The target is tRNA (adenine(37)-N6)-methyltransferase from Escherichia coli.

Target sequence: MSSFQFEQIGVIRSPYKEKFAVPRQPGLVKSANGELHLIAPYNQADAVRGLEAFSHLWILFVFHQTMEGGWRPTVRPPRLGGNARMGVFATRSTFRPNPIGMSLVELKEVVCHKDSVILKLGSLDLVDGTPVVDIKPYLPFAESLPDASASYAQSAPAAEMAVSFTAEVEKQLLTLEKRYPQLTLFIREVLAQDPRPAYRKGEETGKTYAVWLHDFNVRWRVTDAGFEVFALEPR

Starting minibinder sequence: GRRMTLAEMLERAYELEDTDPKEYNKIAAELVDRIAEEAGDEAVEERFDKLYMEDFDEFERVLEEYVERYKDNQ

Predicted structure:
């Protein structure tokens, strides 16, 4: 049996402070902006020379929060309603032999200073603090396969919850958008994907939920028309 | 009517886990709701919702812990 040793090359800074609100796949929340900060010795401008010509990157990262849980030959993917067990290699589950994930993200900007390399990212689906072990450019010619079969993952999730905000929250958002541009759109996009566990989908109106984004809890309730955000509670 | 105890519900859920995931989820949601009611704490419910999505094995372990905690209230 062979083992291999890899080094962390960077860390993610993200508005997602917990995994609960993180979309299941990249591209579902396009207004999720964040950064990859390369760390020494990989924070060299030469290492990213030419990267600015690519619009998208693969981020190879570690599921650092679940590593100690080990691996399982089968898993039940909660994002598919949790109905059937799948072999772990037929999923992107965290409970795999090497807890490596991959995420396709937008590259908005490469910012280099002495001893600092920061990649500005969009369509982010990674929690704040995620350790990154590699990056690679997305190659559309080789990697875009729209006719491929993907079983349970053939198309994007269909859920698009309608999201509204109370008058008080709309007022708060006007102020907060000075600090967090596009915050209203970001919250709408996150909640539109319905972050609730499968056993909550179909629940009664009036039930309330919360997610931790940036430095506040976003509180919403289920209504006949979808979701209503009724509070933004400071952390 | 007579309703199942938390322990009976958990045993039933485990019988169904691999054969009827929809019914498992229905029982699991009811277990979480009843446990949160026993605890008198909305934060307990939020914890379970997040564990279900983040670490399903831990969700079940914590579920067992709370069922054991409240078994004498049945």
């Amino acid at each position: 049996m062979s083992s291999f040793q890899f080094e962390q090359i960077g860390v993610i800074r993200s508005p997602y402070k917990e995994k609960f609100a993180v979309p299941r796949q990249p591209g579902l929340v396009k207004s999720a902006n964040g950064e990859l900060h390369l760390i020494a010795p990989y924070n060299q401008a030469d290492a990213v020379r030419g990267l600015e010509a690519f619009s998208h990157l693969w981020i190879l990262f570690v599921f650092h929060q679940t590593m100690e849980g080990g691996w399982r030959p089968t898993v039940r993917p909660p994002r598919l309603g949790g109905n059937a067990r799948m072999g772990v290699f037929a999923t992107r589950s965290t409970f795999r032999p090497n807890p490596i994930g991959m995420s396709l993200v937008e590259l908005k900007e490469v910012v280099c200073h002495k001893d600092s390399v920061i990649l500005k990212l969009g369509s982010l689906d990674l929690v704040d603090g995620t350790p990154v072990v590699d990056i690679k450019p997305y190659l559309p010619f080789a990697e875009s396969l729209p006719d491929a079969s993907a079983s349970y993952a053939q198309s994007a999730p269909a859920a698009e919850m309608a999201v509204s905000f109370t008058a008080e929250v709309e007022k708060q958002l006007l102020t907060l958008e000075k600090r967090y541009p596009q915050l209203t759109l970001f919250i709408r996009e996150v909640l539109a994907q319905d972050p609730r566990p499968a056993y909550r989908k179909g629940e009664e109106t009036g039930k309330t939920y919360a997610v931790w984004l940036h430095d506040f809890n976003v509180r919403w309730r289920v209504t006949d028309a979808g979701f209503e955000v009724f509070a933004l509670e400071p952390r | 009517g007579r309703r199942m105890t938390l322990a009976e519900m958990l045993e039933r859920a485990y019988e169904l886990e691999d054969t009827d995931p929809k019914e498992y989820n229905k029982i699991a949601a009811e277990l979480v709701d009843r446990i949160a009611e026993e605890a008198g704490d909305e934060a307990v419910e939020e914890r379970f919702d997040k564990l279900y999505m983040e670490d399903f094995d831990e969700f079940e372990r914590v579920l067992e812990e709370y069922v054991e905690r409240y078994k004498d209230n049945q």

All structures and binding effects described here are computed predictions, not measurements.

Compare the Asp49Trp/Lys50Arg/Met53Phe mutant with the starting binder: which is predicted to bind more tightly?

Result: The starting binder, by far, so it remains the working design, on which further swaps are made. Its Asp49, in helix 3, hydrogen-bonds to target Tyr199 and forms a salt bridge with target Arg200, while its Lys50 and Met53 lie against target Phe20. Tryptophan cannot keep that bridge, a possible cause, but the mutant has no reliable modelled position.

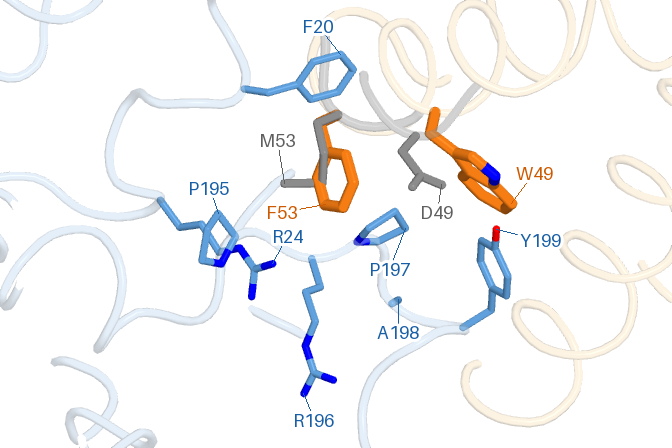
Met53Phe and Asp49Trp near target Phe20, Pro197 and Tyr199, with old side chains gray, new ones orange and target residues blue. Only one of the repeated predictions is pictured each time, with dashes for its possible hydrogen bonds; a bond that most other predictions lack is treated as absent in the text.

True or false: Lys22Gln/Asn25Val/Glu54Gln would cost the binder some predicted binding.

Result: True, and the swaps are dropped. In the working design, Lys22 has no stable partner, Asn25 touches target Tyr199, and Glu54 hydrogen-bonds to the backbone of target Phe20. The mutant's placement is uncertain, so its contacts cannot explain the loss.

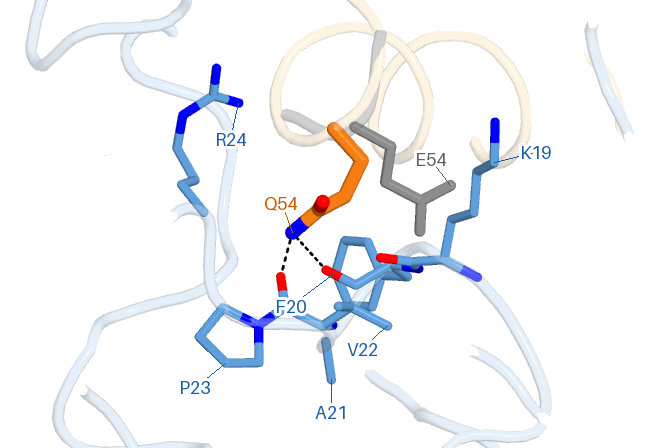
Glu54Gln near target Lys19 and Phe20, with the old binder laid onto the new pose.

How does Glu42Trp/Tyr52Leu/Asp57Glu affect the computed favourability of binding?

Result: It falls sharply. Binder Glu42 makes no lasting contact, but Tyr52 rests on the target's Pro197, Ala198 and Tyr199, and binder Asp57 pairs with target Arg72. Leucine may cover that patch less well than an aromatic ring, though no dependable pose confirms this.

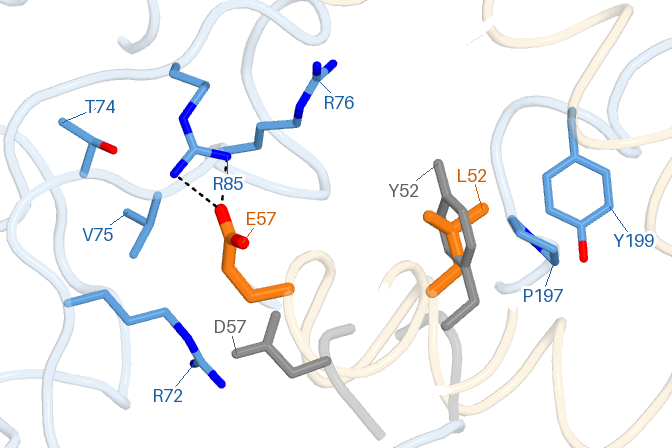
Tyr52Leu and Asp57Glu with target Arg72, Pro197 and Tyr199.

Is Glu17Trp/Ala29Tyr expected to improve binding, or is it a liability?

Result: It's a liability. The swaps remove the charge that pairs binder Glu17 with target Arg85, and put a large ring where binder Ala29 meets target Tyr199. Either lost attraction or crowding could matter, and the new arrangement is unresolved.

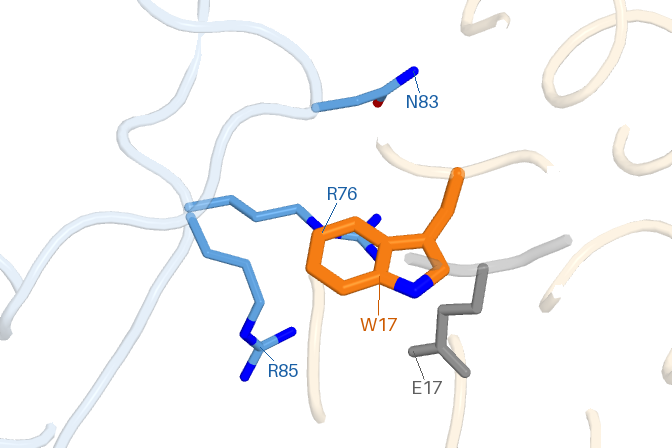
Glu17Trp with target Arg76, Asn83 and Arg85.

Would Asp33Tyr/Glu46Phe/Tyr52Trp bind any differently from the working design?

Result: Yes, it is predicted to bind more weakly. Binder Asp33 forms salt bridges with target Arg200 and Lys207, which tyrosine cannot replace. Binder Glu46 only grazes the target, while position 52 already holds a ring against target Pro197. Without a trustworthy pose, no single swap can be blamed.

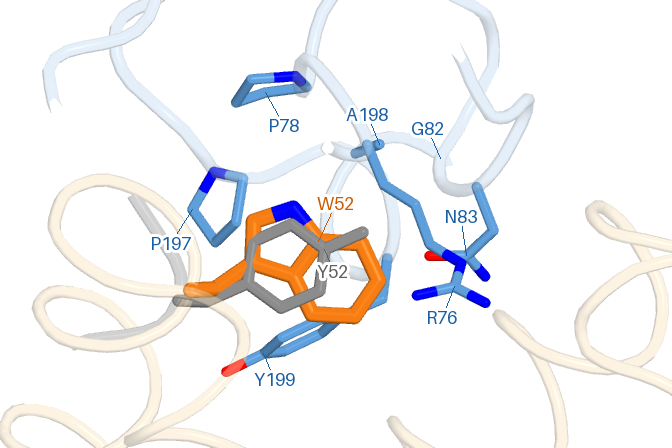
Tyr52Trp with target Pro197, Ala198 and Tyr199.

Does Lys22Glu/Asn25Ser leave the predicted affinity intact?

Result: Yes, it is about the same, and the swaps are not kept. Binder position 22 finds no steady partner with either charge, and Ser25 touches target Tyr199 as asparagine did. These helix 2 positions appear to tolerate some polar alternatives.

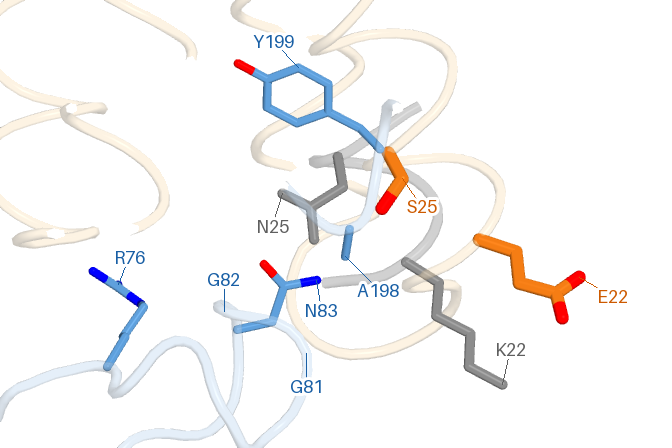
Asn25Ser and Lys22Glu with target Asn83, Ala198 and Tyr199.

Which is modelled to bind more tightly, Asp18Gln/Asp49Glu or the working design?

Result: The working design, by a wide margin. Its Asp18 pairs with target Arg85, and its Asp49 with target Arg200. Glutamine removes one charge, and glutamate moves the other a carbon farther out, perhaps spoiling a close fit. The mutant's contacts are unknown.

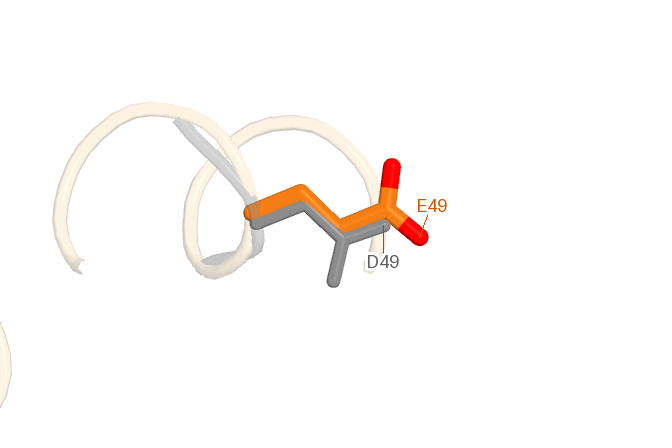
Asp49Glu, with the old binder laid onto the new pose and no target residues drawn.

True or false: Glu45Val/Met53Asn/Glu54Asn would sacrifice some predicted binding.

Result: False; binding is retained, and the working design stays. Binder Val45 gives up salt bridges to target Arg200 and Lys207. Meanwhile, binder Asn53 hydrogen-bonds to the target backbone at Pro195 and Arg196, and binder Asn54 does so at target Lys19 and Val22. Gains and losses plausibly cancel.

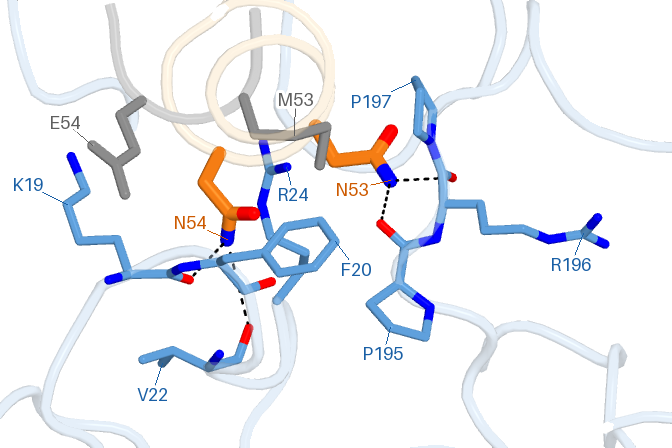
Met53Asn and Glu54Asn with target Lys19, Val22, Pro195 and Arg196.

How is the predicted favourability of binding affected by Glu45Ile/Met53Asn?

Result: It rises slightly, and this mutant becomes the working design. Binder Ile45 merely brushes target Arg200, losing glutamate's salt bridges. Binder Asn53 makes only glancing contacts where methionine lay against target Phe20 and Pro197. These thinner contacts do not explain the gain.

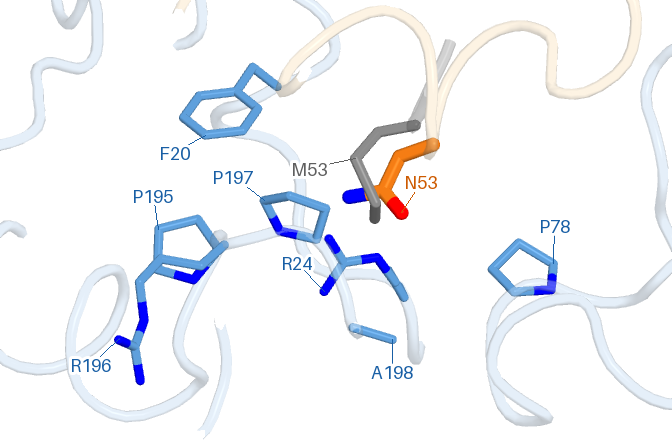
Met53Asn with target Phe20, Arg24 and Pro197.

Does Ala29Trp/Asp55Phe/Phe56Asp help or harm modelled binding?

Result: It harms it severely. Binder Ala29 sits against target Tyr199, binder Asp55 pairs with target Arg72, and binder Phe56 leans on target Arg76. The mutant cannot be placed reliably. Both mutants with a large ring at position 29 lose ground, hinting at limited room, though neither isolates that swap.

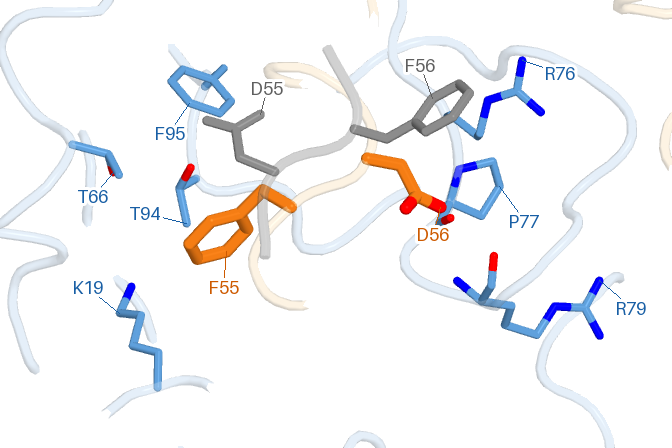
Asp55Phe and Phe56Asp near target Arg76 and Phe95, with the old binder laid onto the new pose.

Would Tyr52Ile/Asp55Glu change how strongly the binder is expected to bind?

Result: Yes, predicted binding is far weaker. Binder Tyr52 covers target Pro197 through Tyr199 and hydrogen-bonds to the backbone of target Gly81. Although the new pose is uncertain, isoleucine's resemblance to the earlier leucine suggests that the ring matters. Lengthening binder Asp55 beside target Phe95 may also contribute.

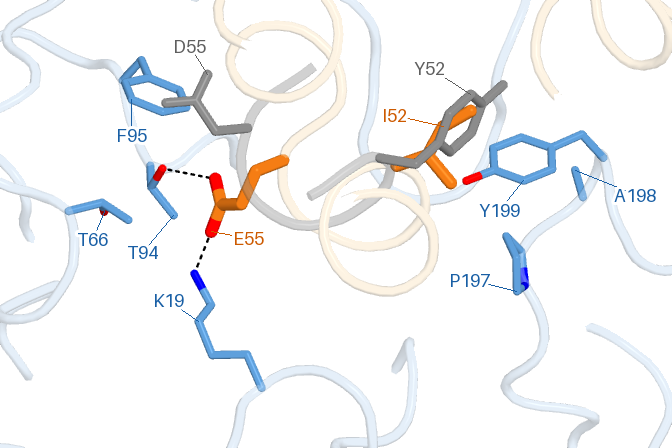
Tyr52Ile and Asp55Glu with target Phe95, Pro197 and Tyr199.

Does Tyr14Lys/Pro21Glu preserve the computed affinity?

Result: Yes, it is essentially unchanged, and the working design stands. Binder position 14 has no consistent target contact before or after, and Glu21 meets target Asn83 as proline did. Neither site seems to demand its original side chain.

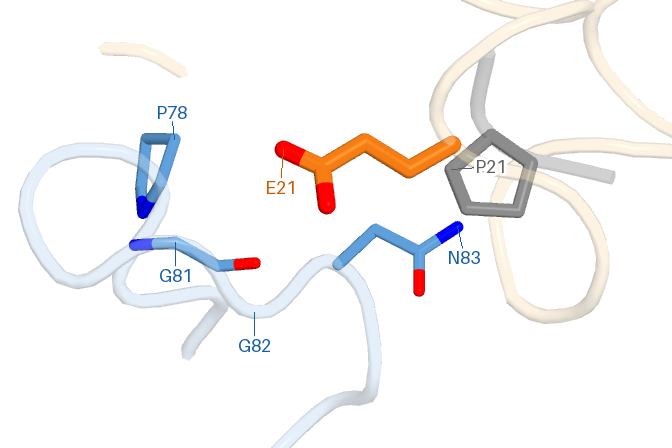
Pro21Glu with target Gly81, Gly82 and Asn83.

Compare Ala28Leu/Tyr52Trp/Asn53Ser with the working design: which has the tighter predicted binding?

Result: The mutant, by a large margin, and all three swaps carry forward. Binder Leu28 reaches target Tyr199, where alanine made no steady contact, and binder Val32 now meets the same ring. Binder Trp52 still covers target Pro197 through Tyr199, while Ser53 on the binder makes only light contacts. Better burial of target Tyr199 is a plausible cause, but leucine's share is not isolated.

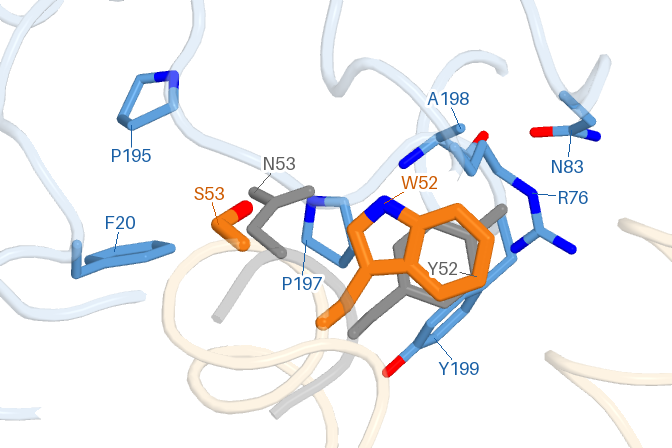
Tyr52Trp and Asn53Ser with target Phe20, Pro197 and Tyr199.

True or false: Phe48Val/Lys50Trp would weaken modelled binding.

Result: True, and greatly. Binder Lys50 lies along target Phe20, forms a salt bridge with target Glu18 and hydrogen-bonds to the backbone of target Ala210. Tryptophan lacks the flexible, charged arm suited to that combination. Binder Phe48 bonds to target Tyr199 through its backbone, which valine, a poorer helix former, might disturb. No convincing pose is available to test either idea.

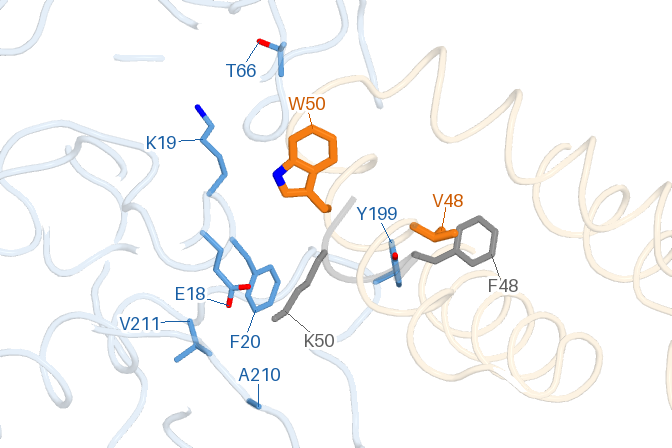
Lys50Trp and Phe48Val with target Glu18, Phe20, Tyr199 and Ala210.

What does Arg2His/Phe48Leu/Trp52Tyr do to the computed favourability of binding?

Result: It goes up, making this the working design. Binder position 2 has no stable contact either way. Binder Leu48 only skims target Tyr199, where phenylalanine made a backbone hydrogen bond, and the restored Tyr52 covers the same patch as tryptophan. The contacts offer no clear explanation, but tryptophan is evidently not needed to keep the earlier gain.

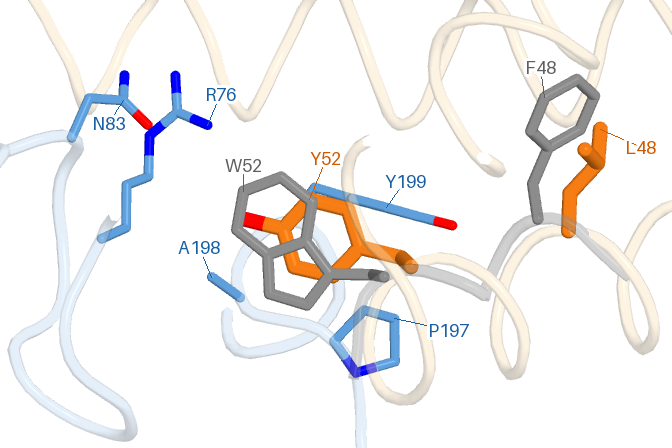
Trp52Tyr and Phe48Leu with target Pro197, Ala198 and Tyr199.

Is Ser53Asn/Glu54Asp a predicted improvement or a liability?

Result: Neither; it's neutral and is not adopted. Binder Asn53 keeps serine's contact with target Phe20 and hydrogen-bonds to the backbone of target Pro195. The shorter binder Asp54 holds on to target Lys19 but loses target Phe20, so the effects may offset each other.

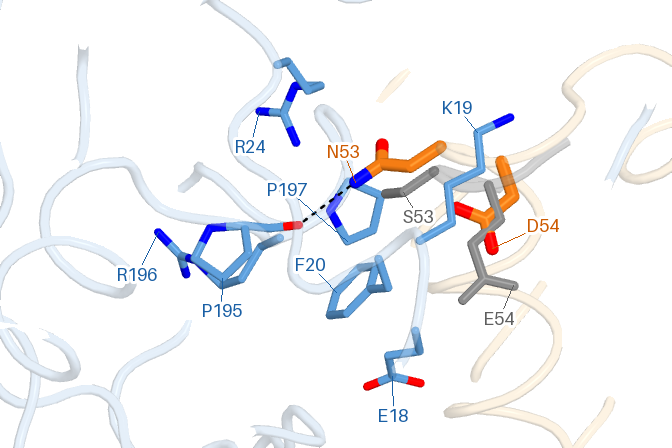
Ser53Asn and Glu54Asp with target Lys19, Phe20 and Pro195.

Would Glu17Ile/Glu54Asp be expected to bind any differently from the working design?

Result: Yes, slightly more weakly. Binder Ile17 touches target Arg76 but cannot form glutamate's salt bridge, although binder Asp18 picks one up. Binder Asp54 retains hydrogen bonds to target Lys19 and Phe20. Since Glu54Asp also appears in the preceding neutral mutant, the lost charge at position 17 is the likelier cause.

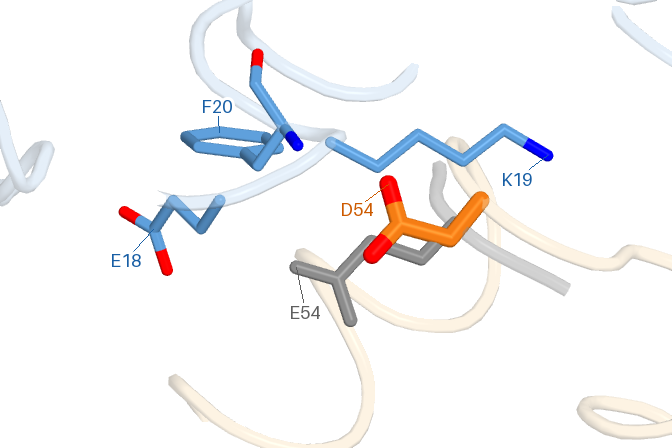
Glu54Asp with target Glu18, Lys19 and Phe20.

Does Tyr14Lys/Phe59Trp leave the predicted affinity as it is?

Result: No, it increases slightly, and both swaps join the working design. Binder position 14 still has no regular partner, while Trp59 in helix 4 takes over phenylalanine's contact with target Tyr199. Tyr14Lys was part of a neutral mutant earlier, so the broader ring may be what helps.

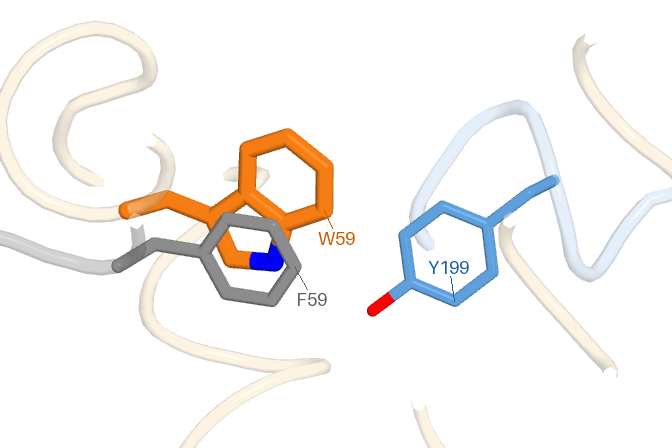
Phe59Trp with target Tyr199.

Between Glu17Val/Ser53Leu and the working design, which is predicted to bind more tightly?

Result: The working design. Binder Val17 loses the salt bridge to target Arg76. Binder Leu53 touches more than serine did, adding target Arg24 and Pro197, but binder Leu48 loses its backbone hydrogen bond to target Tyr199, and binder Tyr52 loses contact with target Ala198. The missing charge, a shift of helix 3, or both could be responsible.

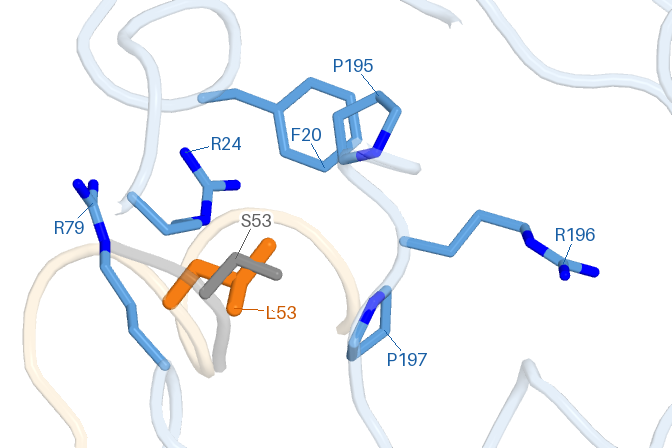
Ser53Leu with target Phe20, Arg24 and Pro197.

The best design overall carries Arg2His/Tyr14Lys/Ala28Leu/Glu45Ile/Phe48Leu/Met53Ser/Phe59Trp. It is predicted to bind far better than the starting binder, and its interface is modelled with confidence.

Final sequence: GHRMTLAEMLERAKELEDTDPKEYNKILAELVDRIAEEAGDEAVIERLDKLYSEDFDEWERVLEEYVERYKDNQ

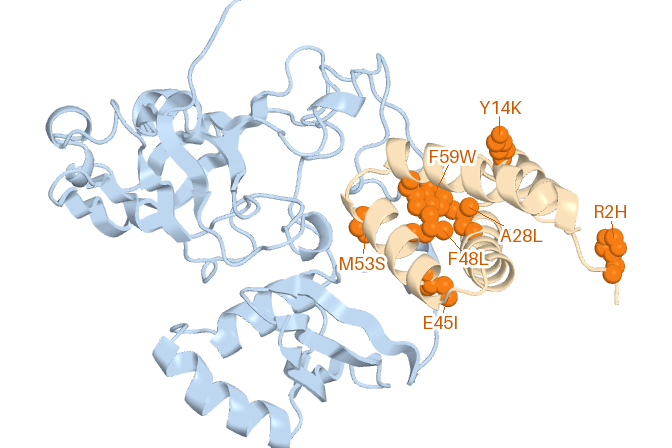
The whole final complex, with the target pale blue, the binder pale orange and side chains that differ from the start as orange spheres.

What does this target want from a binder?

The predictions favour a snug, largely hydrophobic pocket around target Tyr199. The binder builds it from Asn25, Leu28, Ala29 and Val32 on helix 2, Tyr52 on helix 3 and Trp59 on helix 4. Position 52, which also covers target Pro197 and Ala198, appears to need an aromatic ring, with either tyrosine or tryptophan serving.

Around that pocket, the favoured designs keep complementary charges. Binder Asp33 and Asp49 pair with target Arg200, binder Lys50 with target Glu18, binder Glu17 with target Arg76, and binder Asp57 with target Arg72. Near target Lys19 and Phe20, they have a small polar serine or asparagine at binder position 53, and position 54 tolerates some shorter polar residues. Not every salt bridge is needed, since binder Glu45 can give way to isoleucine.

The predictions argue against large rings at binder position 29, branched aliphatic residues at 52, hydrophobic residues at 17, and replacing Asp49 or Lys50. Each warning is an inference from mutants carrying several swaps at once.